# Reading an antibody interface on a WXG100 protein

The target is a WXG100 family type VII secretion target from Actinophytocola xinjiangensis: MDPDESETASFDLASSSADLGEVTRNISGLLDQLDWQGADATAFRGSWGQFAPAVLTETEGTGDKATQLWRRAQRQRDASR

The starting binder is an antibody Fv, a pair of heavy-chain and light-chain variable domains: VH: QVQLVQSGAEVKKPGSSVKVSCKASGYTFTNYRIHWVRQAPGQGLEWMGWILSLLDLIQYNEKFKGRVTITADKSTSTAYMELSSLRSEDTAVYYCARLGRRGRYWGQGTTVTVSS VL: DIQMTQSPSSLSASVGDRVTITCKASQNISSYLAWYQQKPGKAPKSLISSASSLQSGVPSRFSGSGSGTDFTLTISSLQPEDFATYFCQQYYSSRTTFGQGTKVEIK

The predicted pose of the binder on its target:
Amino acid sequence: MDPDESETASFDLASSSADLGEVTRNISGLLDQLDWQGADATAFRGSWGQFAPAVLTETEGTGDKATQLWRRAQRQRDASR
Amino acid sequence: QVQLVQSGAEVKKPGSSVKVSCKASGYTFTNYRIHWVRQAPGQGLEWMGWILSLLDLIQYNEKFKGRVTITADKSTSTAYMELSSLRSEDTAVYYCARLGRRGRYWGQGTTVTVSS
Amino acid sequence: DIQMTQSPSSLSASVGDRVTITCKASQNISSYLAWYQQKPGKAPKSLISSASSLQSGVPSRFSGSGSGTDFTLTISSLQPEDFATYFCQQYYSSRTTFGQGTKVEIK
Repeated sequence: MDPDESETASFDLASSSADLGEVTRNISGLLDQLDWQGADATAFRGSWGQFAPAVLTETEGTGDKATQLWRRAQRQRDASR
Repeated sequence: QVQLVQSGAEVKKPGSSVKVSCKASGYTFTNYRIHWVRQAPGQGLEWMGWILSLLDLIQYNEKFKGRVTITADKSTSTAYMELSSLRSEDTAVYYCARLGRRGRYWGQGTTVTVSS
Repeated sequence: DIQMTQSPSSLSASVGDRVTITCKASQNISSYLAWYQQKPGKAPKSLISSASSLQSGVPSRFSGSGSGTDFTLTISSLQPEDFATYFCQQYYSSRTTFGQGTKVEIK
């Protein structure tokens, strides 16, 4: 196990990623509500449509990784008893 | 402004249970661990456990032998700690706390007195 | 669990003194250490995180140093409001633990 890696660091990253995911969903909701039209609006919505799902996938992956690392650490602790 | 507000003081008899609440505001409650920490009179801080609703994870201090139950209500942004089979040595101030890199916040404390 | 041992358990000092408190972890915790100040009847107040990062609103006379297992909190010139109990906390492990505390009293 890397001595600089901590269970707390992985949970802090998961927390920060979840906040980013929340902001991302809020922006998507605002775009759905806005009566914003034209070429710039279409281009932004297109770019956002690709960006937002990628962020949300990353957010879920970070949570899963944090859980995996924490469970591994608990198994190692139990095995050393 | 992050705030953790706890329920009021309790006087309990040995063998009973106490449930302390901790209402969070100023941040997305589910995204951060809430710790429970107690402090007996004149003594240091003792970690009891934490809950992280984001990932459905809970961890307890085994010292309490399953007497501690930590729960959360997402709809009210409130965490709870229940301690059962109370003993006189459980007399303490009980704190909830968010103890993360992006800020460390403590509730005001809840005094639980266990006496005959 | 990771044990945190503070030294000294108590000390007496005068206003203006330099105060040093140490905290030793039973294993390498990198820099995942916090320092707290606590006054009677109050919740702990965060002073330092990540071993050396001063929290917002905390006077610059407070400083922290160390990494691995040995950590130090220093108050460069003790003020009347600094008489309190100080705790270290490791948060490297998900099972966080605290030092037993160091009481700083008026001489």

The site is mostly helical. One stretch of the target presents Phe11 and the small Ala14 and Ala18 among polar and acidic residues, including Glu7, Thr8, Ser15, Asp19 and Glu22. A second contributes Gly63, Thr67 and Trp70. Of the antibody's binding loops, CDR-H1 meets the area around Asp19, CDR-H2 covers Phe11 and Trp70, and CDR-L1 and CDR-L3 lie near the target's N-terminus.

None of these antibodies has been made or tested, so every structure and binding effect here is a prediction. Residues are numbered sequentially along each chain, without an antibody numbering scheme.

## The flanks: light-chain loops and CDR-H1

What does light-chain Ser93Arg do in CDR-L3? Predicted affinity falls sharply against the starting design. The serine only grazes target Glu7 and Thr8, and with arginine the antibody has no reliably modelled placement. A positive charge might seem suited to Glu7, but target Arg77 is also nearby, so repulsion or crowding could be responsible.

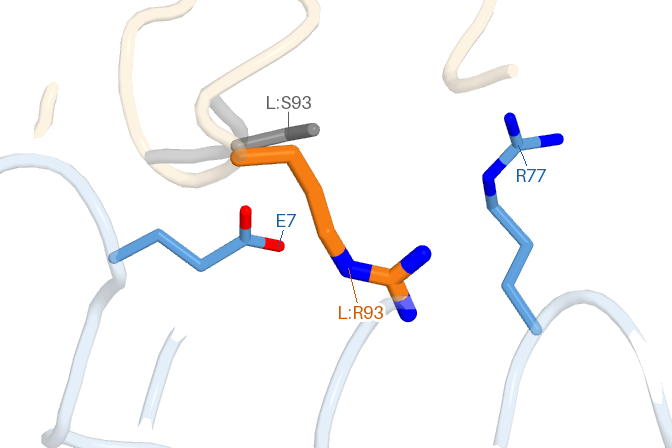
Light-chain Ser93Arg is laid onto the earlier pose, with the old side chain in gray, the new one in orange and target Glu7 and Arg77 in blue. Only one of the repeated predictions is pictured each time, with dashes for its possible hydrogen bonds; some don't hold up in repeat predictions, and the text doesn't count them.

How does heavy-chain Thr28Leu fare, over in CDR-H1? It is predicted to weaken binding greatly. Threonine rests against target Glu22 and hydrogen-bonds to it, whereas leucine has no polar group to offer a carboxylate. Losing that bond is a plausible cause, though the variant's position is too uncertain to inspect.

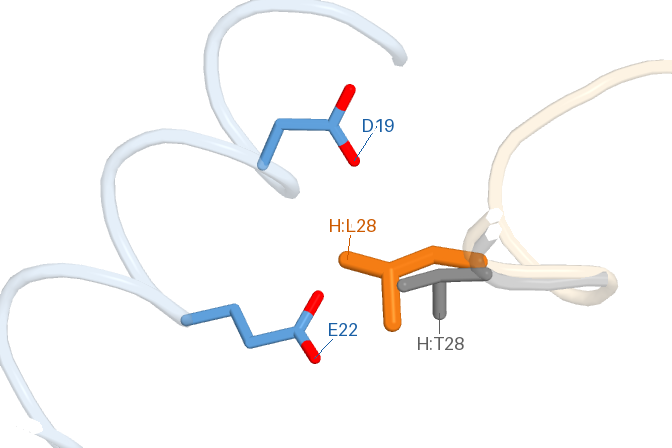
Heavy-chain Thr28Leu is overlaid on the earlier pose beside target Asp19 and Glu22.

And heavy-chain Thr28Arg, a charged replacement at the same spot? It is expected to hurt, though less than leucine. Arginine could in principle replace the hydrogen bond to target Glu22 with a salt bridge, but no dependable arrangement emerges. Together, the two variants suggest that a short polar side chain fits here.

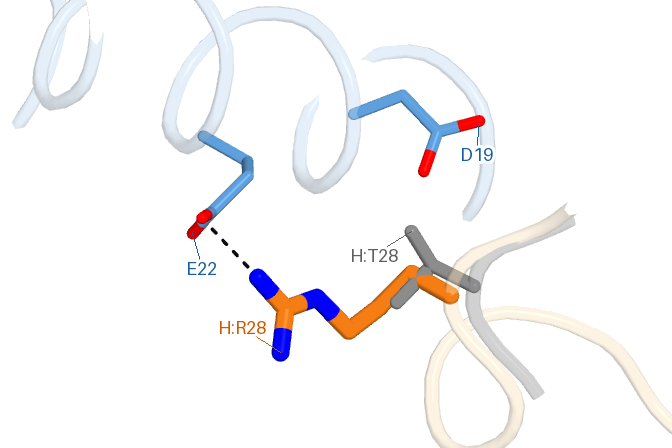
Heavy-chain Thr28Arg appears with target Asp19 and Glu22.

What follows from light-chain Tyr32His in CDR-L1? Predicted affinity stays about level, and tyrosine is retained. Tyrosine lies against target Ser6 and Ala9, while the smaller histidine just brushes Ser6. Elsewhere, heavy-chain Arg101 gains contact with target Asp12, and light-chain Tyr92 loses a backbone-to-backbone hydrogen bond with target Glu7. These shifts may offset each other, or may simply matter little.

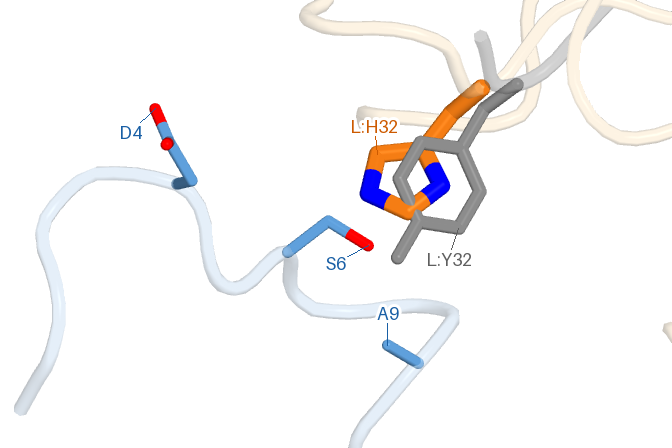
Light-chain Tyr32His is shown near target Asp4, Ser6 and Ala9.

## Around target Glu7, Phe11 and Trp70

What happens with light-chain Ser94Lys in CDR-L3? The modelled interface deteriorates badly. Serine sits against target Glu7, hydrogen-bonding to it through both backbone and side chain, and also bonds to target Trp70. The lysine variant cannot be placed with any certainty. Despite the nearby glutamate, a positive charge may be hard to bury here.

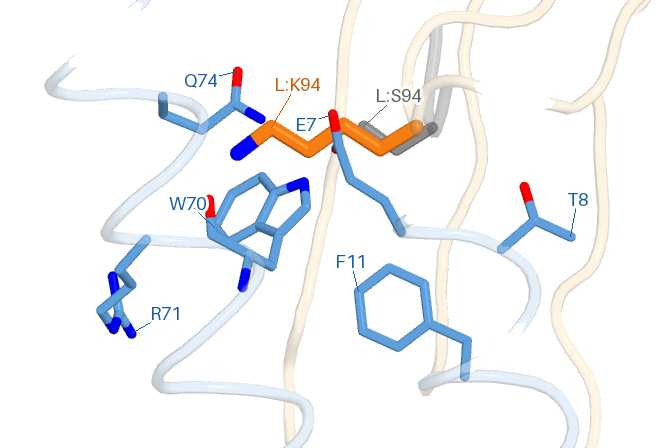
Light-chain Ser94Lys is superimposed on the earlier pose among target Glu7, Thr8, Phe11 and Trp70.

How does the antibody respond to heavy-chain Arg33Tyr in CDR-H1? Its predicted affinity falls steeply. Arginine lies against target Phe11, a pairing that suits a flat, positively charged group and an aromatic ring. Tyrosine gives no trustworthy model of the complex, perhaps because its rigid, neutral ring cannot reproduce that fit.

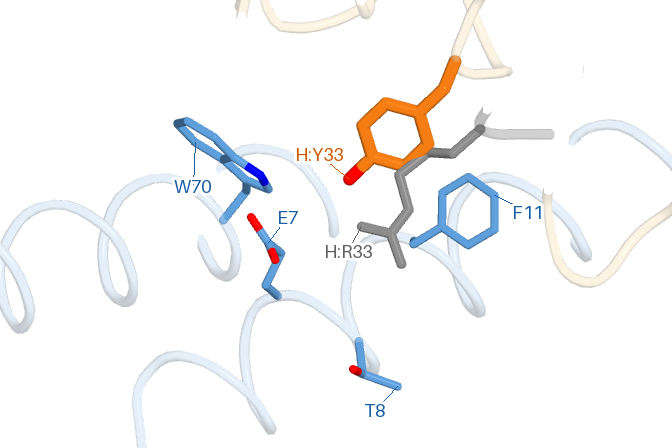
Heavy-chain Arg33Tyr is drawn with target Glu7, Thr8, Phe11 and Trp70.

What about heavy-chain Arg33Gly, which removes that side chain? This is predicted to weaken binding, though less severely. The position loses its contact with target Phe11, makes no consistent new one, and the antibody docks differently. With both a ring and an empty space faring worse, arginine itself appears to matter.

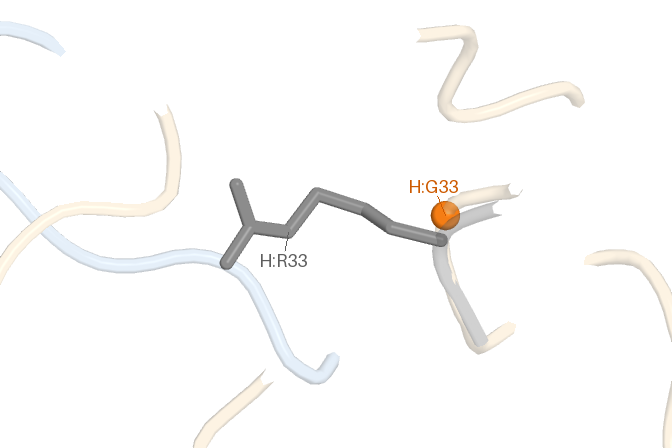
Heavy-chain Arg33Gly is shown with the old binder laid onto the new pose and no target residue near enough to draw.

## Along the helix from target Glu7 to Asp19

What does heavy-chain Leu54Ile do in CDR-H2? It is expected to hurt a great deal. Leucine covers target Ala14 and Ala18, a low, nonpolar patch on the helix, while the isoleucine variant has no well-defined docking. Isoleucine is the same size but branches next to the backbone, which may disturb the loop.

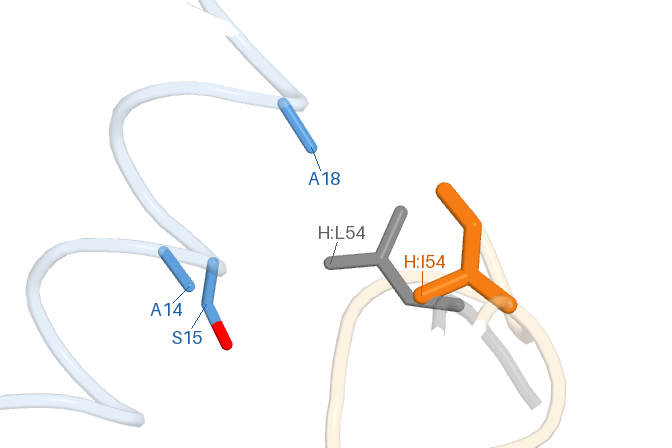
Heavy-chain Leu54Ile is laid onto the earlier pose by target Ala14, Ser15 and Ala18.

Back in CDR-L3, what comes of light-chain Ser94Val? Predicted affinity falls a long way, and the model leaves the antibody's position unresolved. Valine lacks serine's hydroxyl, so its side chain cannot hydrogen-bond to target Glu7 or Trp70. Its short, branched shape may give up those bonds without reaching anything that compensates.

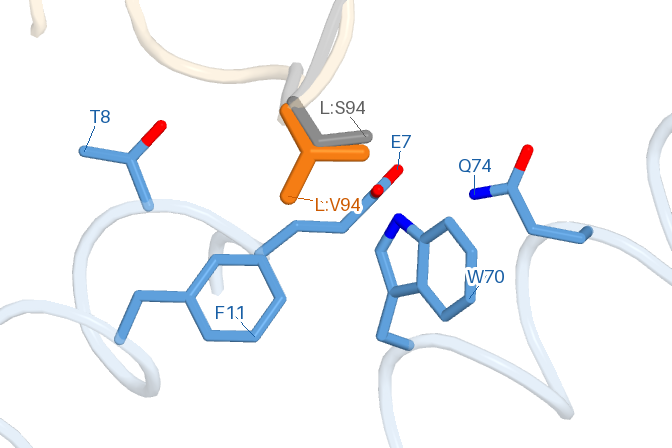
Light-chain Ser94Val is overlaid on the earlier pose with target Glu7, Thr8, Phe11 and Trp70.

How does heavy-chain Leu52Val turn out in CDR-H2? It is predicted to weaken binding severely. Leucine presses against target Phe11, while the valine variant yields no convincing complex. One carbon shorter, valine may fail to reach the ring and leave a gap.

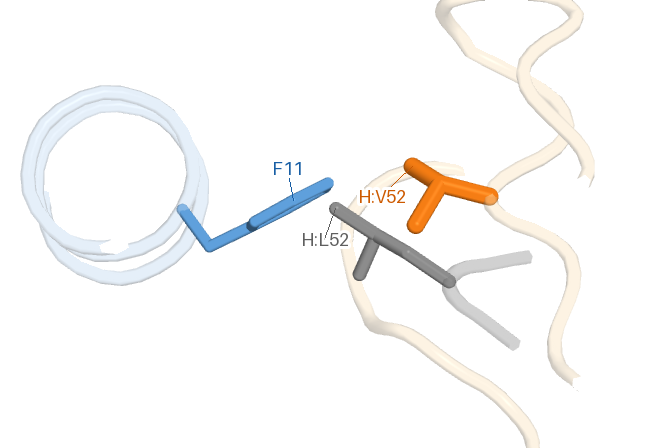
Heavy-chain Leu52Val is shown next to target Phe11.

What is the effect of heavy-chain Asn31Ser in CDR-H1? The modelled interface deteriorates markedly. Asparagine touches target Ala18, hydrogen-bonds to Asp19 and uses its backbone to bond to Ser15. Serine is also polar but may be too short to do the same work, although there is no reliable complex in which to check.

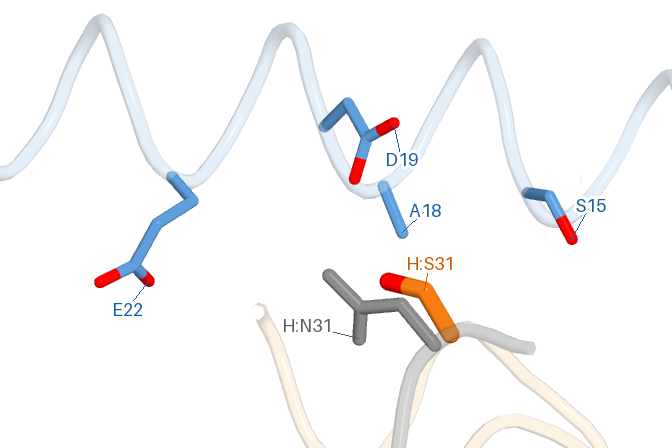
Heavy-chain Asn31Ser appears with target Ser15, Ala18, Asp19 and Glu22.

## CDR-H2 over target Phe11

Where does heavy-chain Leu55Tyr lead? Predicted affinity falls heavily, leaving the starting antibody as the best design so far. Leucine fits against target Phe11 and Gly63, but the tyrosine variant has no settled placement. Glycine lets a neighbour come close to the helix backbone, so there may be little room for a larger side chain.

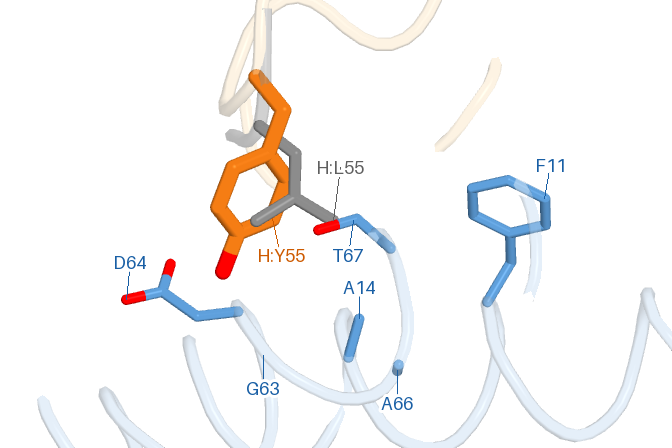
Heavy-chain Leu55Tyr is drawn among target Phe11, Ala14, Gly63 and Thr67.

What comes of heavy-chain Leu52Phe? Predicted affinity rises, and this variant becomes the best design so far. Like leucine, phenylalanine lies against target Phe11. Its broad aromatic face may cover that ring more fully, which would fit the poor result with the smaller valine. The light chain adjusts too: its Tyr92 gains a backbone hydrogen bond to target Thr8 and loses the one to Glu7, its Tyr32 leaves target Ser6, and its Tyr91 no longer rests on target Thr8. The benefit therefore need not be wholly local.

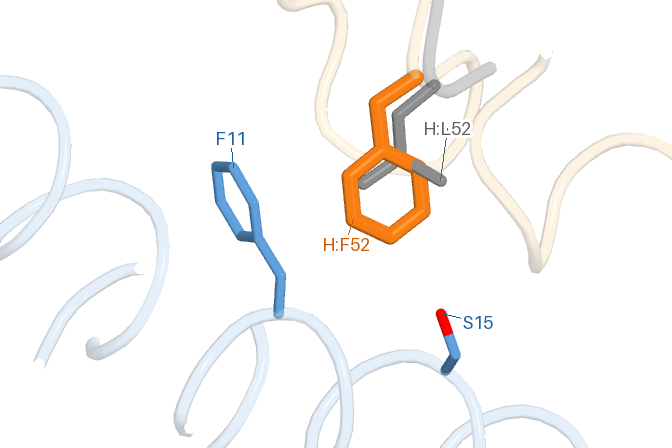
Heavy-chain Leu52Phe is shown with target Phe11 and Ser15.

## CDR-L3 and CDR-H2 on either side of target Phe11

With heavy-chain Phe52 carried forward, what does light-chain Ser94Gln do? Predicted binding is essentially unchanged, so serine stays. In the best design so far, serine touches and hydrogen-bonds to target Glu7. Glutamine still touches Glu7, bonds to Thr8 instead and extends to Phe11. The cost of burying its polar amide may cancel the value of that reach.

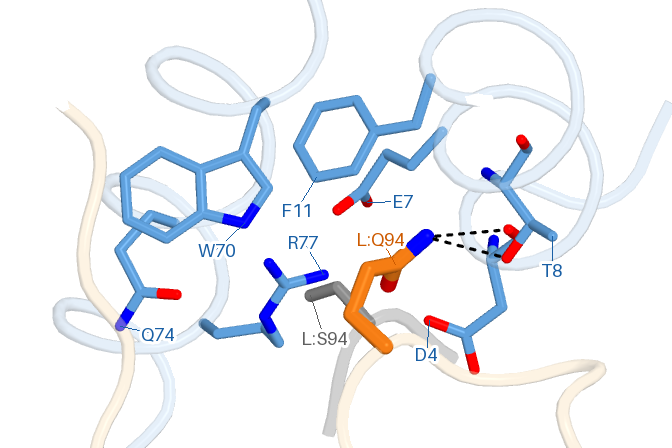
Light-chain Ser94Gln appears among target Glu7, Thr8, Phe11 and Trp70.

How does light-chain Tyr92Asp fare in the same loop? It is expected to make little difference, and is not adopted. Tyrosine lies along target Asp2, Asp4 and Glu5, hydrogen-bonds to Asp2, and bonds through its backbone to Thr8. Aspartate keeps only the backbone bond. The contacts do not explain why losing so much, and adding a negative charge near an acidic stretch, is tolerated.

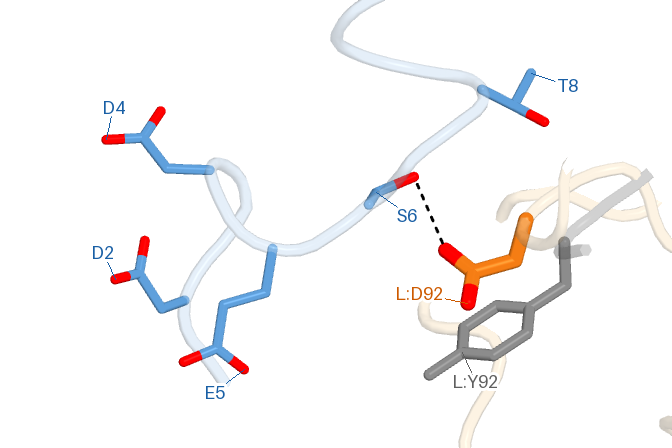
Light-chain Tyr92Asp is drawn beside target Asp2, Asp4, Glu5 and Thr8.

What happens with light-chain Ser94Leu? The modelled interface improves, and the replacement joins heavy-chain Phe52 in the best design so far. Leucine gives up serine's hydrogen bond to target Glu7 but nestles against Glu7, Thr8 and Phe11. It seems to offer the reach that valine lacks without glutamine's polarity or lysine's charge. Valine and lysine were tried before Phe52 was in place, however, so those comparisons are imperfect.

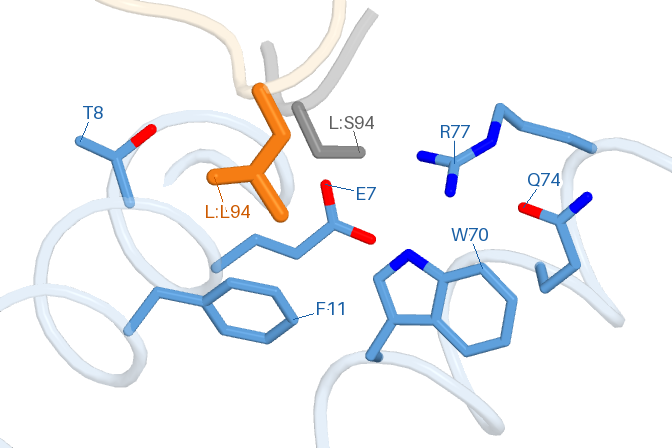
Light-chain Ser94Leu is shown among target Glu7, Thr8, Phe11 and Trp70.

And what does heavy-chain Leu54Tyr do in CDR-H2? Predicted affinity holds roughly steady, and leucine is kept. Leucine covers target Ala14 and Ala18, while tyrosine touches only Ala18. Heavy-chain Phe52 picks up contacts with target Ala14 and Ser15, which may compensate. Unlike isoleucine, tyrosine does not branch next to the backbone, so shape may matter more than size here, though isoleucine was tried without either adopted replacement.

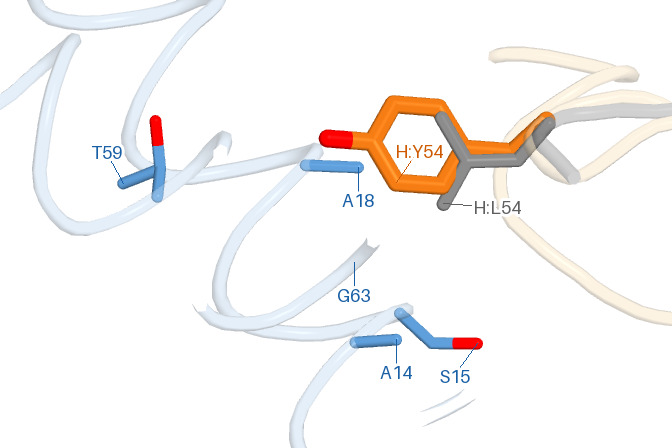
Heavy-chain Leu54Tyr appears near target Ala14, Ser15 and Ala18.

## The whole interface

The best design overall carries heavy-chain Leu52Phe and light-chain Ser94Leu: VH: QVQLVQSGAEVKKPGSSVKVSCKASGYTFTNYRIHWVRQAPGQGLEWMGWIFSLLDLIQYNEKFKGRVTITADKSTSTAYMELSSLRSEDTAVYYCARLGRRGRYWGQGTTVTVSS VL: DIQMTQSPSSLSASVGDRVTITCKASQNISSYLAWYQQKPGKAPKSLISSASSLQSGVPSRFSGSGSGTDFTLTISSLQPEDFATYFCQQYYSLRTTFGQGTKVEIK

It is predicted to bind far better than the starting antibody, and its interface is modelled with confidence. Both new side chains touch target Phe11. In this model, heavy-chain Arg101 also forms a salt bridge with target Asp12.

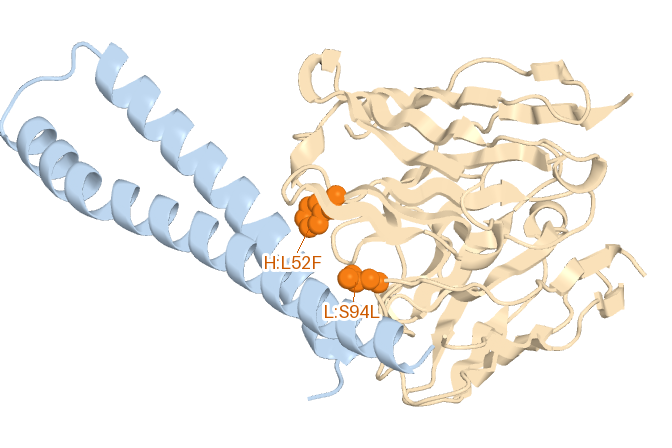
The whole final complex has the target in pale blue, the binder in pale orange, and heavy-chain Phe52 and light-chain Leu94 as orange spheres.

Above all, the predictions favor surrounding target Phe11 with closely fitted, mostly nonpolar side chains: phenylalanine at heavy-chain 52, leucine at light-chain 94 and leucine at heavy-chain 55, together with heavy-chain Arg33. Heavy-chain Trp50 and Leu57 link this cluster to target Trp70, though neither was varied. Heavy-chain 54 suits leucine over the two target alanines and tolerates tyrosine.

At target Asp19 and Glu22, the predictions favor keeping neutral hydrogen-bonding partners, heavy-chain Asn31 and Thr28. Light-chain 32 and 92 look more forgiving, on the evidence of one replacement each. The changes to avoid are shrinking heavy-chain 52, enlarging heavy-chain 55, and branching next to the backbone at heavy-chain 54 or light-chain 94. Acidic as the site is, the predictions also go against adding a long, positively charged side chain at heavy-chain 28 or light-chain 93 or 94.